# A minibinder against 3-methylmercaptopropionyl-CoA ligase

The starting design is a 64-residue minibinder that rests its second helix against the target, 3-methylmercaptopropionyl-CoA ligase from Alphaproteobacteria, with further contacts from its N-terminal loop and third helix.

Target sequence: MAKSKKTASEFRKDGYFISGDLACRDNDGYISIVGREKDLIISGGFNIYPKEIEAVLDELPDVIESAIIGVYHADFGEAVVAVVVKKEQASLTEEDIIGYVSSQLVNYKRPKHVAFASNLPRNSMGKVQKNVLREQFKSLFEAN

Starting binder sequence: PPRIDFSAMSDDELQRLTSETYERLKNGQGSAEDEENFRRLMKQLRRRDLPISEEFADYLLRPQ

Predicted starting complex, target first:
Amino acid sequence: MAKSKKTASEFRKDGYFISGDLACRDNDGYISIVGREKDLIISGGFNIYPKEIEAVLDELPDVIESAIIGVYHADFGEAVVAVVVKKEQASLTEEDIIGYVSSQLVNYKRPKHVAFASNLPRNSMGKVQKNVLREQFKSLFEAN
Amino acid sequence: PPRIDFSAMSDDELQRLTSETYERLKNGQGSAEDEENFRRLMKQLRRRDLPISEEFADYLLRPQ
């Protein structure tokens, strides 16, 4: 247990919103960096951190990479969408992805949709552009 | 009722609604819906690189 004795005032000096990183307080009072604030998903009132799900998917040998995004959903505010790049010969299915996430994380964190892509959109610095993916899937749960 | 799609709102609407929601919350008049909406609104402000006051940030970090 690596517990810091420093106070909340030092956290304020470092300014989570100044850096753009998201911090959260756990049940034990520890504050940790959980990802970029811009990437946070809020589904059914729950905070969902894409990096947590992406780290789980990284454990699958046939997953090359993934991007977890939140897409508008009338019932939940946002729903989790997983965009997965799998190896060319892999037989991974949506059910495999959802099942694995469900085995590792609580139910509200599991994807409501999985899309397989040949690659992820990246800027000139090589960063995955989740805003492009959000635009691509923006109507996914509104199609009636 | 369906949750509002804040991603479809203008920058001015987001700023106004965030401030109004914060005022209810800080005055002890906020609902659970206001708490969730404040988090969702703050996220939209960050995605658009809009100004966020220190007191909004402090509210998010308060003990729960």

Helix 2 presents Glu36, Arg39 and Arg40 to the target surface around Ile42, Gly45 and Asn47. Further along, binder Lys43, Arg46, Arg47 and the loop residue Asp49 form salt bridges with a charged patch comprising target Glu37, Lys38 and Glu78. The N-terminal loop runs beside target Tyr72 to Gly77, while helix 3 reaches target Phe11 and Phe17.

All structures and outcomes here come from computational predictions, not measurements. Each candidate is made from, and compared with, the best design so far, called the parent.

## The helical contacts

The first candidate has aspartate in place of both Arg40 and Arg47. The predicted outcome for binding is a large decline, with no reliable placement of the binder. In the parent, Arg40 lies against target Ile42, and Arg47 pairs with target Glu78. Short, acidic side chains probably suit this face poorly, although their separate effects are unknown.

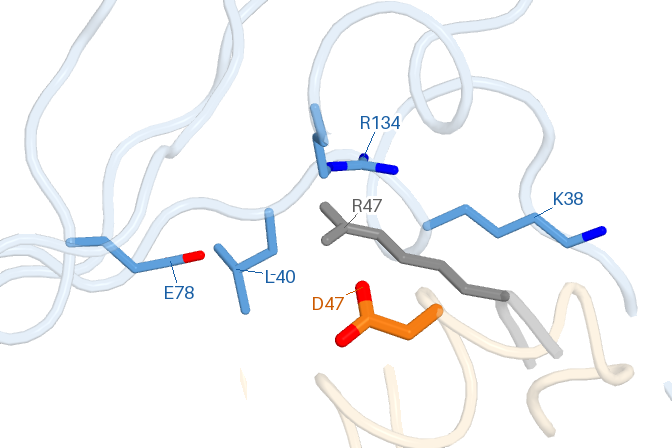
Aspartate in place of Arg47, with the old side chain gray, the new one orange, and target Lys38, Leu40, Glu78 and Arg134 blue. Each close-up shows one of several predicted models, with close polar atoms joined by dashes; some don't hold up in repeat predictions, and the text doesn't count them.

In the candidate with valine in place of Ile4 and asparagine in place of Leu61, the binder's modelled hold is stronger. Loop position 4 grazes target Tyr72 before and after. In helix 3, position 61 gives up its packing against target Phe11 for glancing contact with target Arg12 and Phe17. These contacts do not explain the gain, and neither substitution can take sole credit. Both are carried forward.

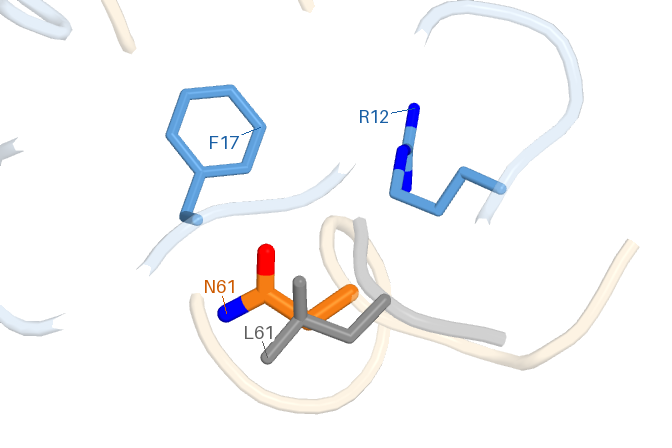
Asparagine in place of Leu61 near target Arg12 and Phe17, with the old binder laid onto the new pose.

What leucine in place of Arg39 produces is far weaker predicted binding, without a dependable pose. The helix 2 arginine rests on target Ile42 and hydrogen-bonds to target Asn47 and the Gly45 backbone. Leucine offers a nonpolar surface but no side-chain hydrogen bonds, which suggests that the polar contacts matter.

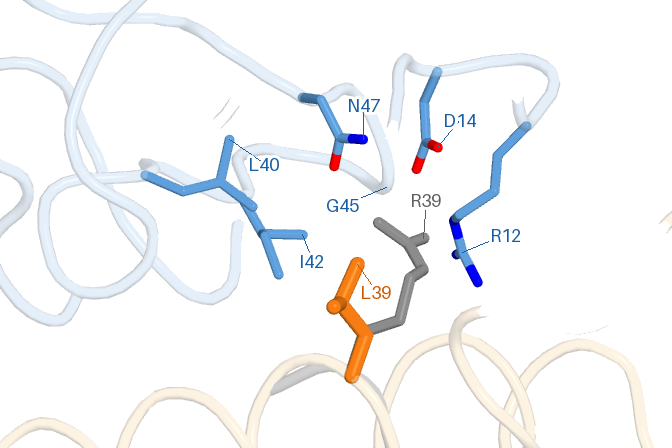
Leucine in place of Arg39, overlaid on the parent's pose near target Ile42, Gly45 and Asn47.

## The N-terminal loop and the charged side chains

With tyrosine in place of Arg3, the interaction is predicted to be reinforced. The backbone hydrogen bonds to target Tyr72 and Ala74 persist. Arginine's bond to the target Asp75 backbone goes, but tyrosine lies against target Ala74 and Asp75 as well as Phe76 and Gly77. Binder Glu36 also gains a hydrogen bond to the target Gly45 backbone. Broader packing plausibly helps, and this candidate becomes the parent.

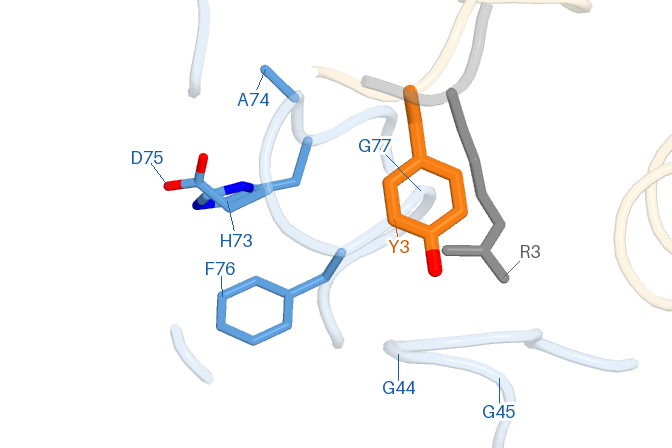
Tyrosine in place of Arg3, beside target Ala74, Asp75, Phe76 and Gly77.

Following the introduction of aspartate in place of Glu54, the complex shows greatly impaired computed binding, and its arrangement is uncertain. This helix 3 glutamate only brushes target Lys5, and aspartate keeps the charge while being one carbon shorter. So slight a contact does not account for the loss.

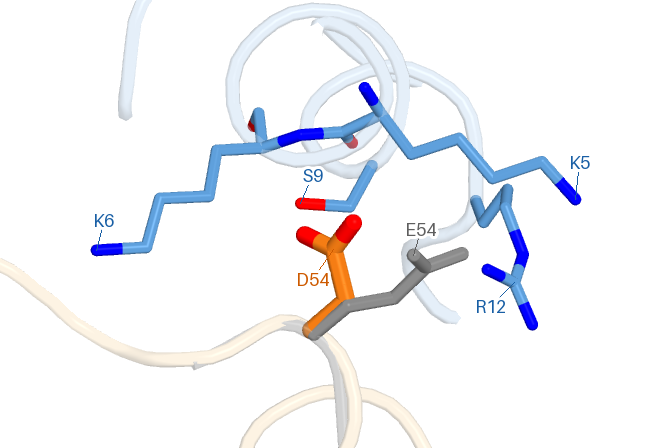
Aspartate in place of Glu54, overlaid on the parent's pose near target Lys5, Lys6, Ser9 and Arg12.

The next candidate puts valine in place of Arg46. The expected outcome is a steep decline in binding, with no trustworthy pose. From helix 2, Arg46 lies against target Glu37 and forms a salt bridge with it. Valine lacks both reach and charge, and its branching near the backbone may also disfavor the helix.

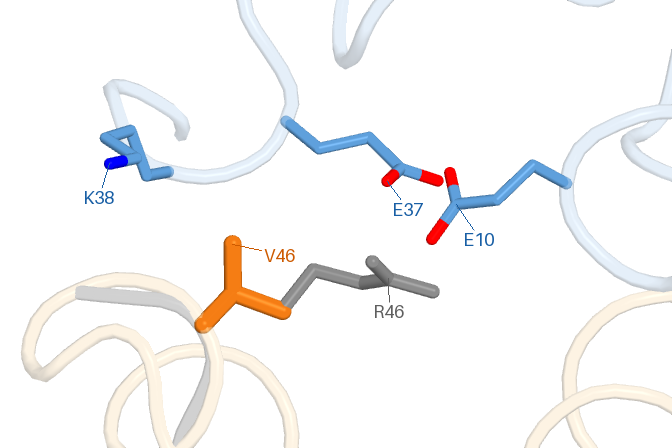
Valine in place of Arg46, overlaid on the parent's pose near target Glu37 and Lys38.

In the candidate with phenylalanine in place of Tyr3, the predicted hold is weaker. Phenylalanine keeps the same backbone hydrogen bonds and still covers target Ala74 to Gly77. The side chains differ only by tyrosine's hydroxyl, so that group appears useful, though the contacts do not show why.

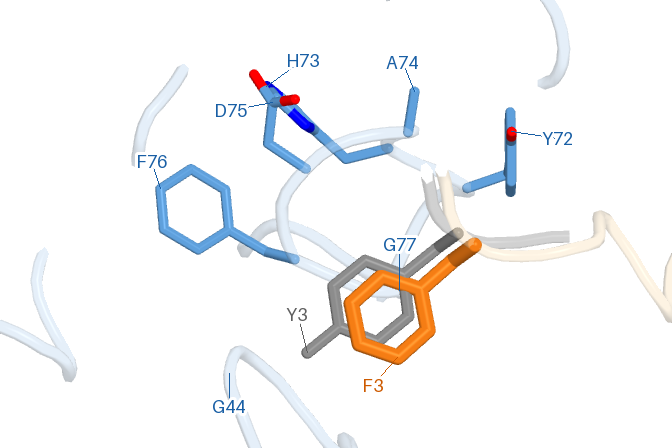
Phenylalanine in place of Tyr3, beside target Tyr72 to Gly77.

## Helix 2 and the target around Glu78

Glutamine in place of Arg40, together with arginine in place of Lys43, produces much weaker modelled binding and no settled pose. Both parent residues touch target Ile42, and Lys43 also meets target Leu40 and pairs with Glu78. The lost charge at position 40 or the bulkier tip at position 43 could be responsible.

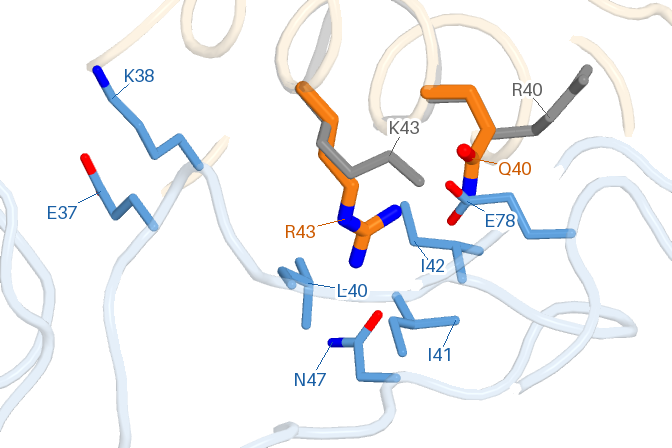
Glutamine in place of Arg40 and arginine in place of Lys43, overlaid on the parent's pose near target Leu40, Ile42 and Glu78.

With glutamate in place of Arg47, the computed interaction is severely undermined, leaving the binder's position unresolved. Arg47 hydrogen-bonds to the backbone of target Lys38 and Leu40 and pairs with target Glu78. Nearby target Arg134 might seem to invite a negative charge, but glutamate cannot donate those hydrogen bonds and would probably repel Glu78.

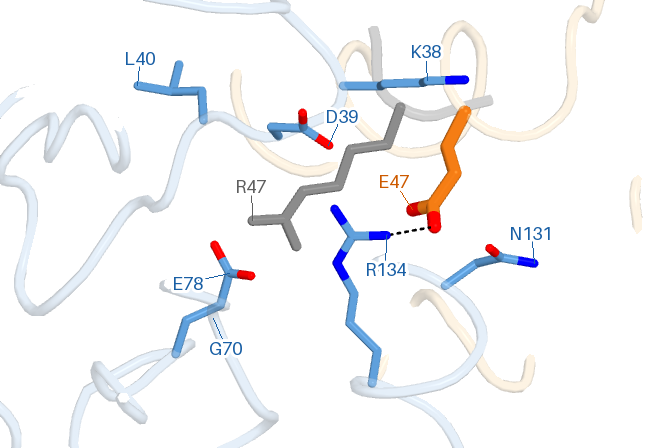
Glutamate in place of Arg47, near target Lys38, Leu40, Glu78 and Arg134.

With valine in place of Lys43 and glutamate in place of Asn61, the complex shows sharply impaired predicted binding and cannot be modelled with confidence. Valine cannot reproduce lysine's salt bridge to target Glu78. Asn61 only skims target Arg12 and Asp14, so position 43 is the likelier cause, but the pair does not establish this.

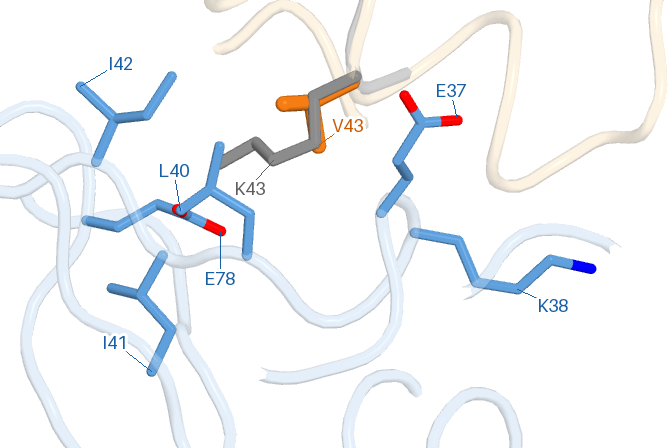
Valine in place of Lys43, overlaid on the parent's pose near target Leu40, Ile42 and Glu78.

Another candidate has isoleucine in place of Arg40. The modelled outcome is a large decline in binding, with no convincing placement. Arginine's contact is with target Ile42, seemingly a natural partner for isoleucine. That contact alone leaves the result unexplained, though arginine's length, charge or preference for helices may contribute.

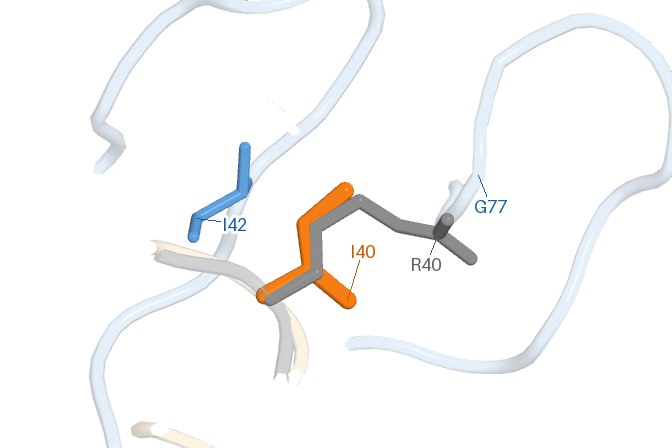
Isoleucine in place of Arg40, overlaid on the parent's pose near target Ile42 and Gly77.

In the candidate with tryptophan in place of Arg46 and glutamate in place of Arg47, the expected hold is far weaker and the pose doubtful. The substitutions remove the arginines that pair with target Glu37 and Glu78. Glutamate at position 47 is already very damaging alone, so little can be learned about tryptophan.

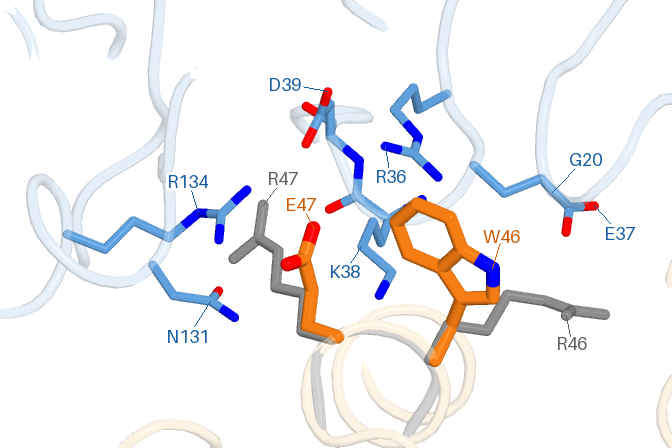
Tryptophan in place of Arg46 and glutamate in place of Arg47, overlaid on the parent's pose near target Glu37, Lys38 and Arg134.

## The N-terminal loop alongside helix 2

What glutamate in place of Asp5 and glutamine in place of Arg47 produce is much weaker computed binding, without a credible pose. In the parent's loop, Asp5 sits against target Tyr72, and glutamate lengthens that side chain. Glutamine can donate hydrogen bonds but has no charge to pair with target Glu78. Either substitution could be at fault.

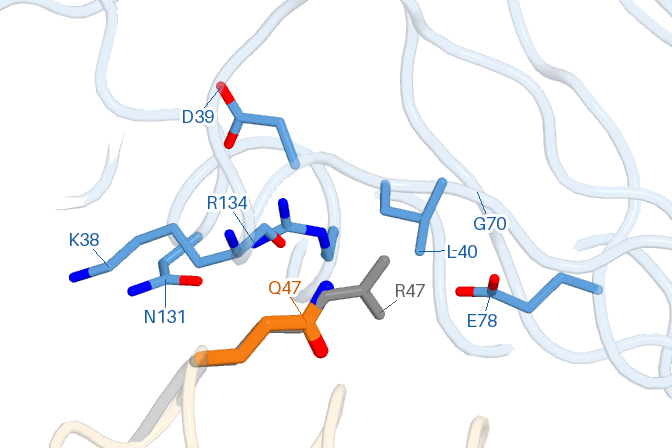
Glutamine in place of Arg47, overlaid on the parent's pose near target Lys38, Leu40 and Glu78.

With methionine in place of Tyr3, the predicted interaction is undermined. The backbone hydrogen bonds to target Tyr72 and Ala74 survive, as does contact along target Ala74 to Gly77. No lost partner explains the decline. Taken with the phenylalanine result, it suggests that a hydrophobic side chain alone does not match tyrosine here.

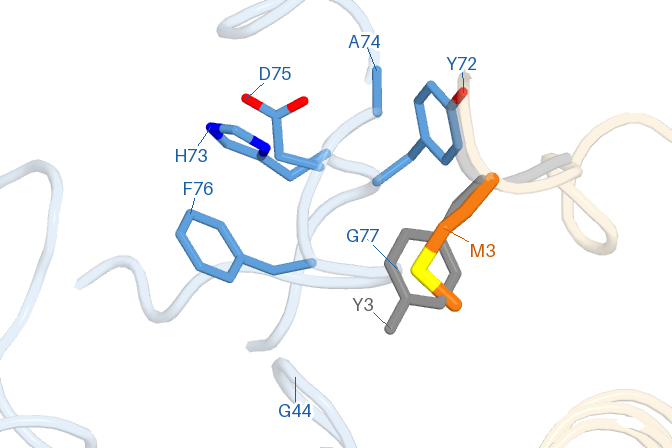
Methionine in place of Tyr3, beside target Tyr72 to Gly77.

Following the introduction of glutamine in place of Arg46, the complex shows greatly impaired modelled binding and no well-defined arrangement. Unlike valine, glutamine is polar and comfortable in a helix. Since both neutral residues fare badly, the salt bridge to target Glu37 is probably what this position contributes.

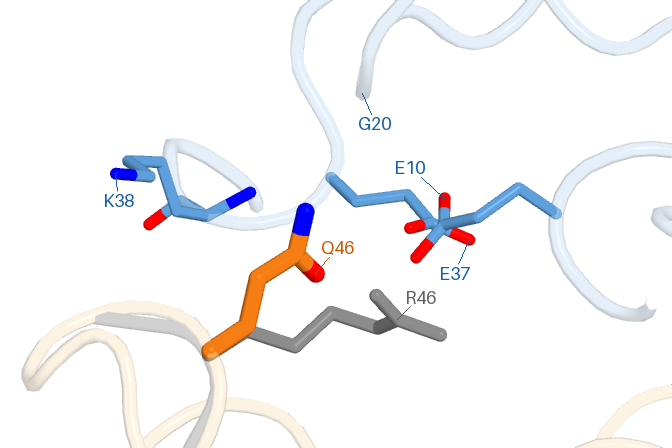
Glutamine in place of Arg46, overlaid on the parent's pose near target Glu37 and Lys38.

The next substitution is isoleucine in place of Asp5. The computed outcome is a steep decline in binding, with the placement uncertain. Aspartate's contact with target Tyr72 offers no clear reason, since isoleucine could also lie against a ring. A small, charged residue may help shape the binder's loop.

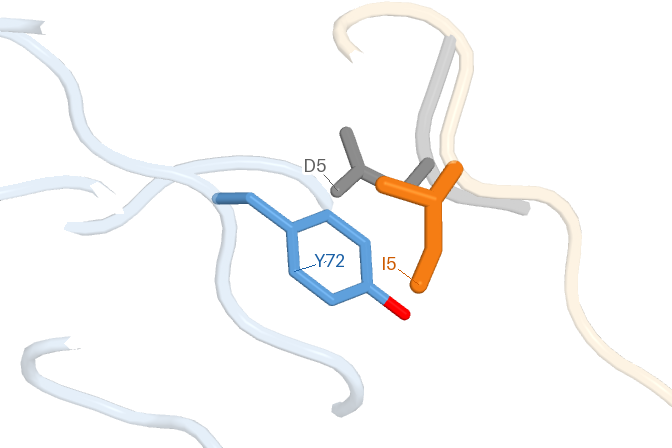
Isoleucine in place of Asp5, overlaid on the parent's pose beside target Tyr72.

In the candidate with serine in place of Asp5 and tyrosine in place of Glu36, the predicted hold is far weaker, and no reliable pose emerges. Asp5 meets target Tyr72, while Glu36 fits against target Gly45 and hydrogen-bonds to its backbone. Tyrosine might crowd that target loop, but each substitution also removes a negative charge, and their effects cannot be separated.

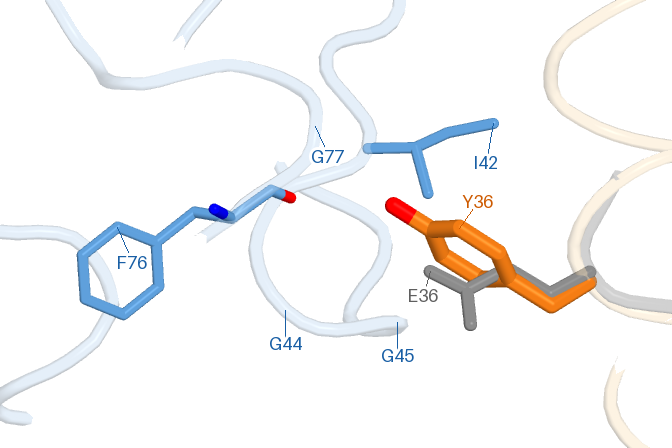
Tyrosine in place of Glu36, overlaid on the parent's pose near target Gly44, Gly45 and Phe76.

Histidine in place of Arg47 produces much weaker expected binding, and the binder shifts. Histidine still touches target Lys38 and Arg134 and bonds to the Lys38 backbone, but loses the bond to target Leu40 and the salt bridge to target Glu78. Elsewhere, binder Asp49 loses its salt bridge to target Lys38, while binder Lys43 gains a hydrogen bond to the target Leu40 backbone. A shorter, mostly neutral ring apparently cannot span the site as arginine does.

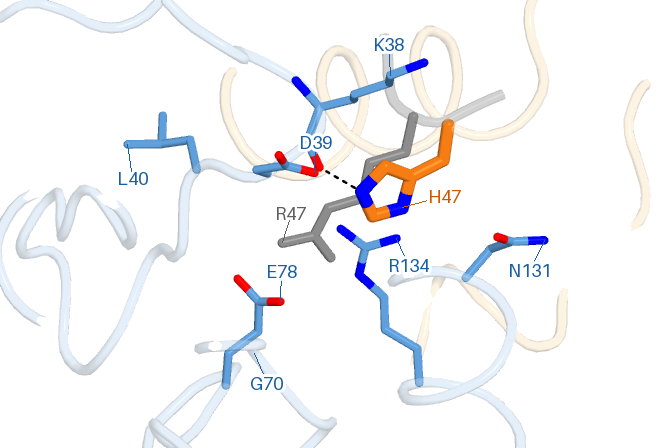
Histidine in place of Arg47, near target Lys38, Leu40, Glu78 and Arg134.

With asparagine in place of Lys43, the modelled interaction is severely undermined, and the binder finds no clear position. Lysine lies along target Leu40 and Ile42 and brings its charged tip to target Glu78. Asparagine is probably too short for the same packing and cannot form the salt bridge.

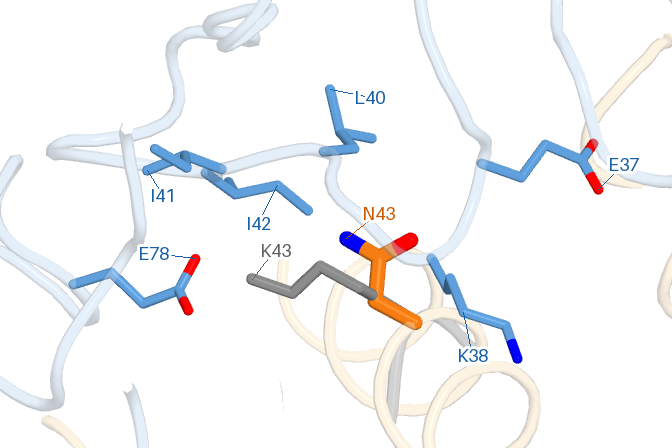
Asparagine in place of Lys43, overlaid on the parent's pose near target Leu40, Ile42 and Glu78.

## The interface as a whole

The best design has tyrosine in place of Arg3, valine in place of Ile4 and asparagine in place of Leu61. Its interface is modelled with confidence, and its predicted binding is far better than that of the starting design.

Final binder sequence: PPYVDFSAMSDDELQRLTSETYERLKNGQGSAEDEENFRRLMKQLRRRDLPISEEFADYLNRPQ

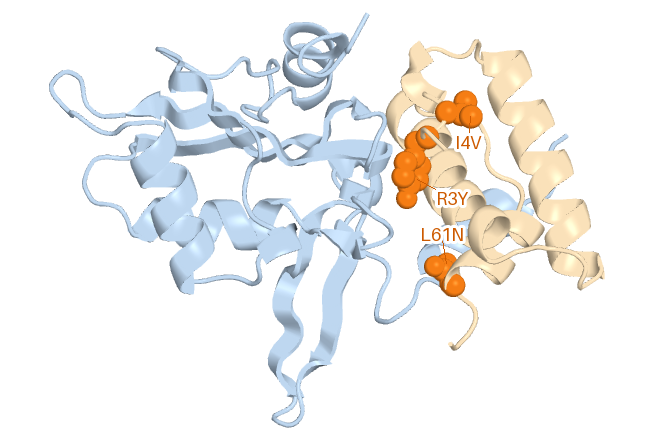
The final complex, with the target pale blue, the binder pale orange, and the substituted Tyr3, Val4 and Asn61 side chains as orange spheres.

The predictions favor long, positively charged side chains along helix 2. Binder Arg39 supplies hydrogen bonds to target Gly45 and Asn47, Arg40 covers target Ile42, Arg46 pairs with target Glu37, and Lys43 and Arg47 both pair with target Glu78. Each of these positions suffers badly from a lone substitution that shortens it and removes its positive charge.

In the N-terminal loop, the predictions favor tyrosine at position 3 over arginine, phenylalanine or methionine, with its backbone bonded to the target and its side chain along target Ala74 to Gly77. Binder Val4 and Asn61 are supported only as a pair. Binder Asp5 and Glu54 are worth keeping despite their modest contacts, while Glu36 and Asp49 make polar contacts whose individual value is untested.

Above all, the predictions argue against shorter neutral or acidic residues in place of the basic side chains on helix 2, even where a neighbor such as target Ile42 or Arg134 seems to invite one.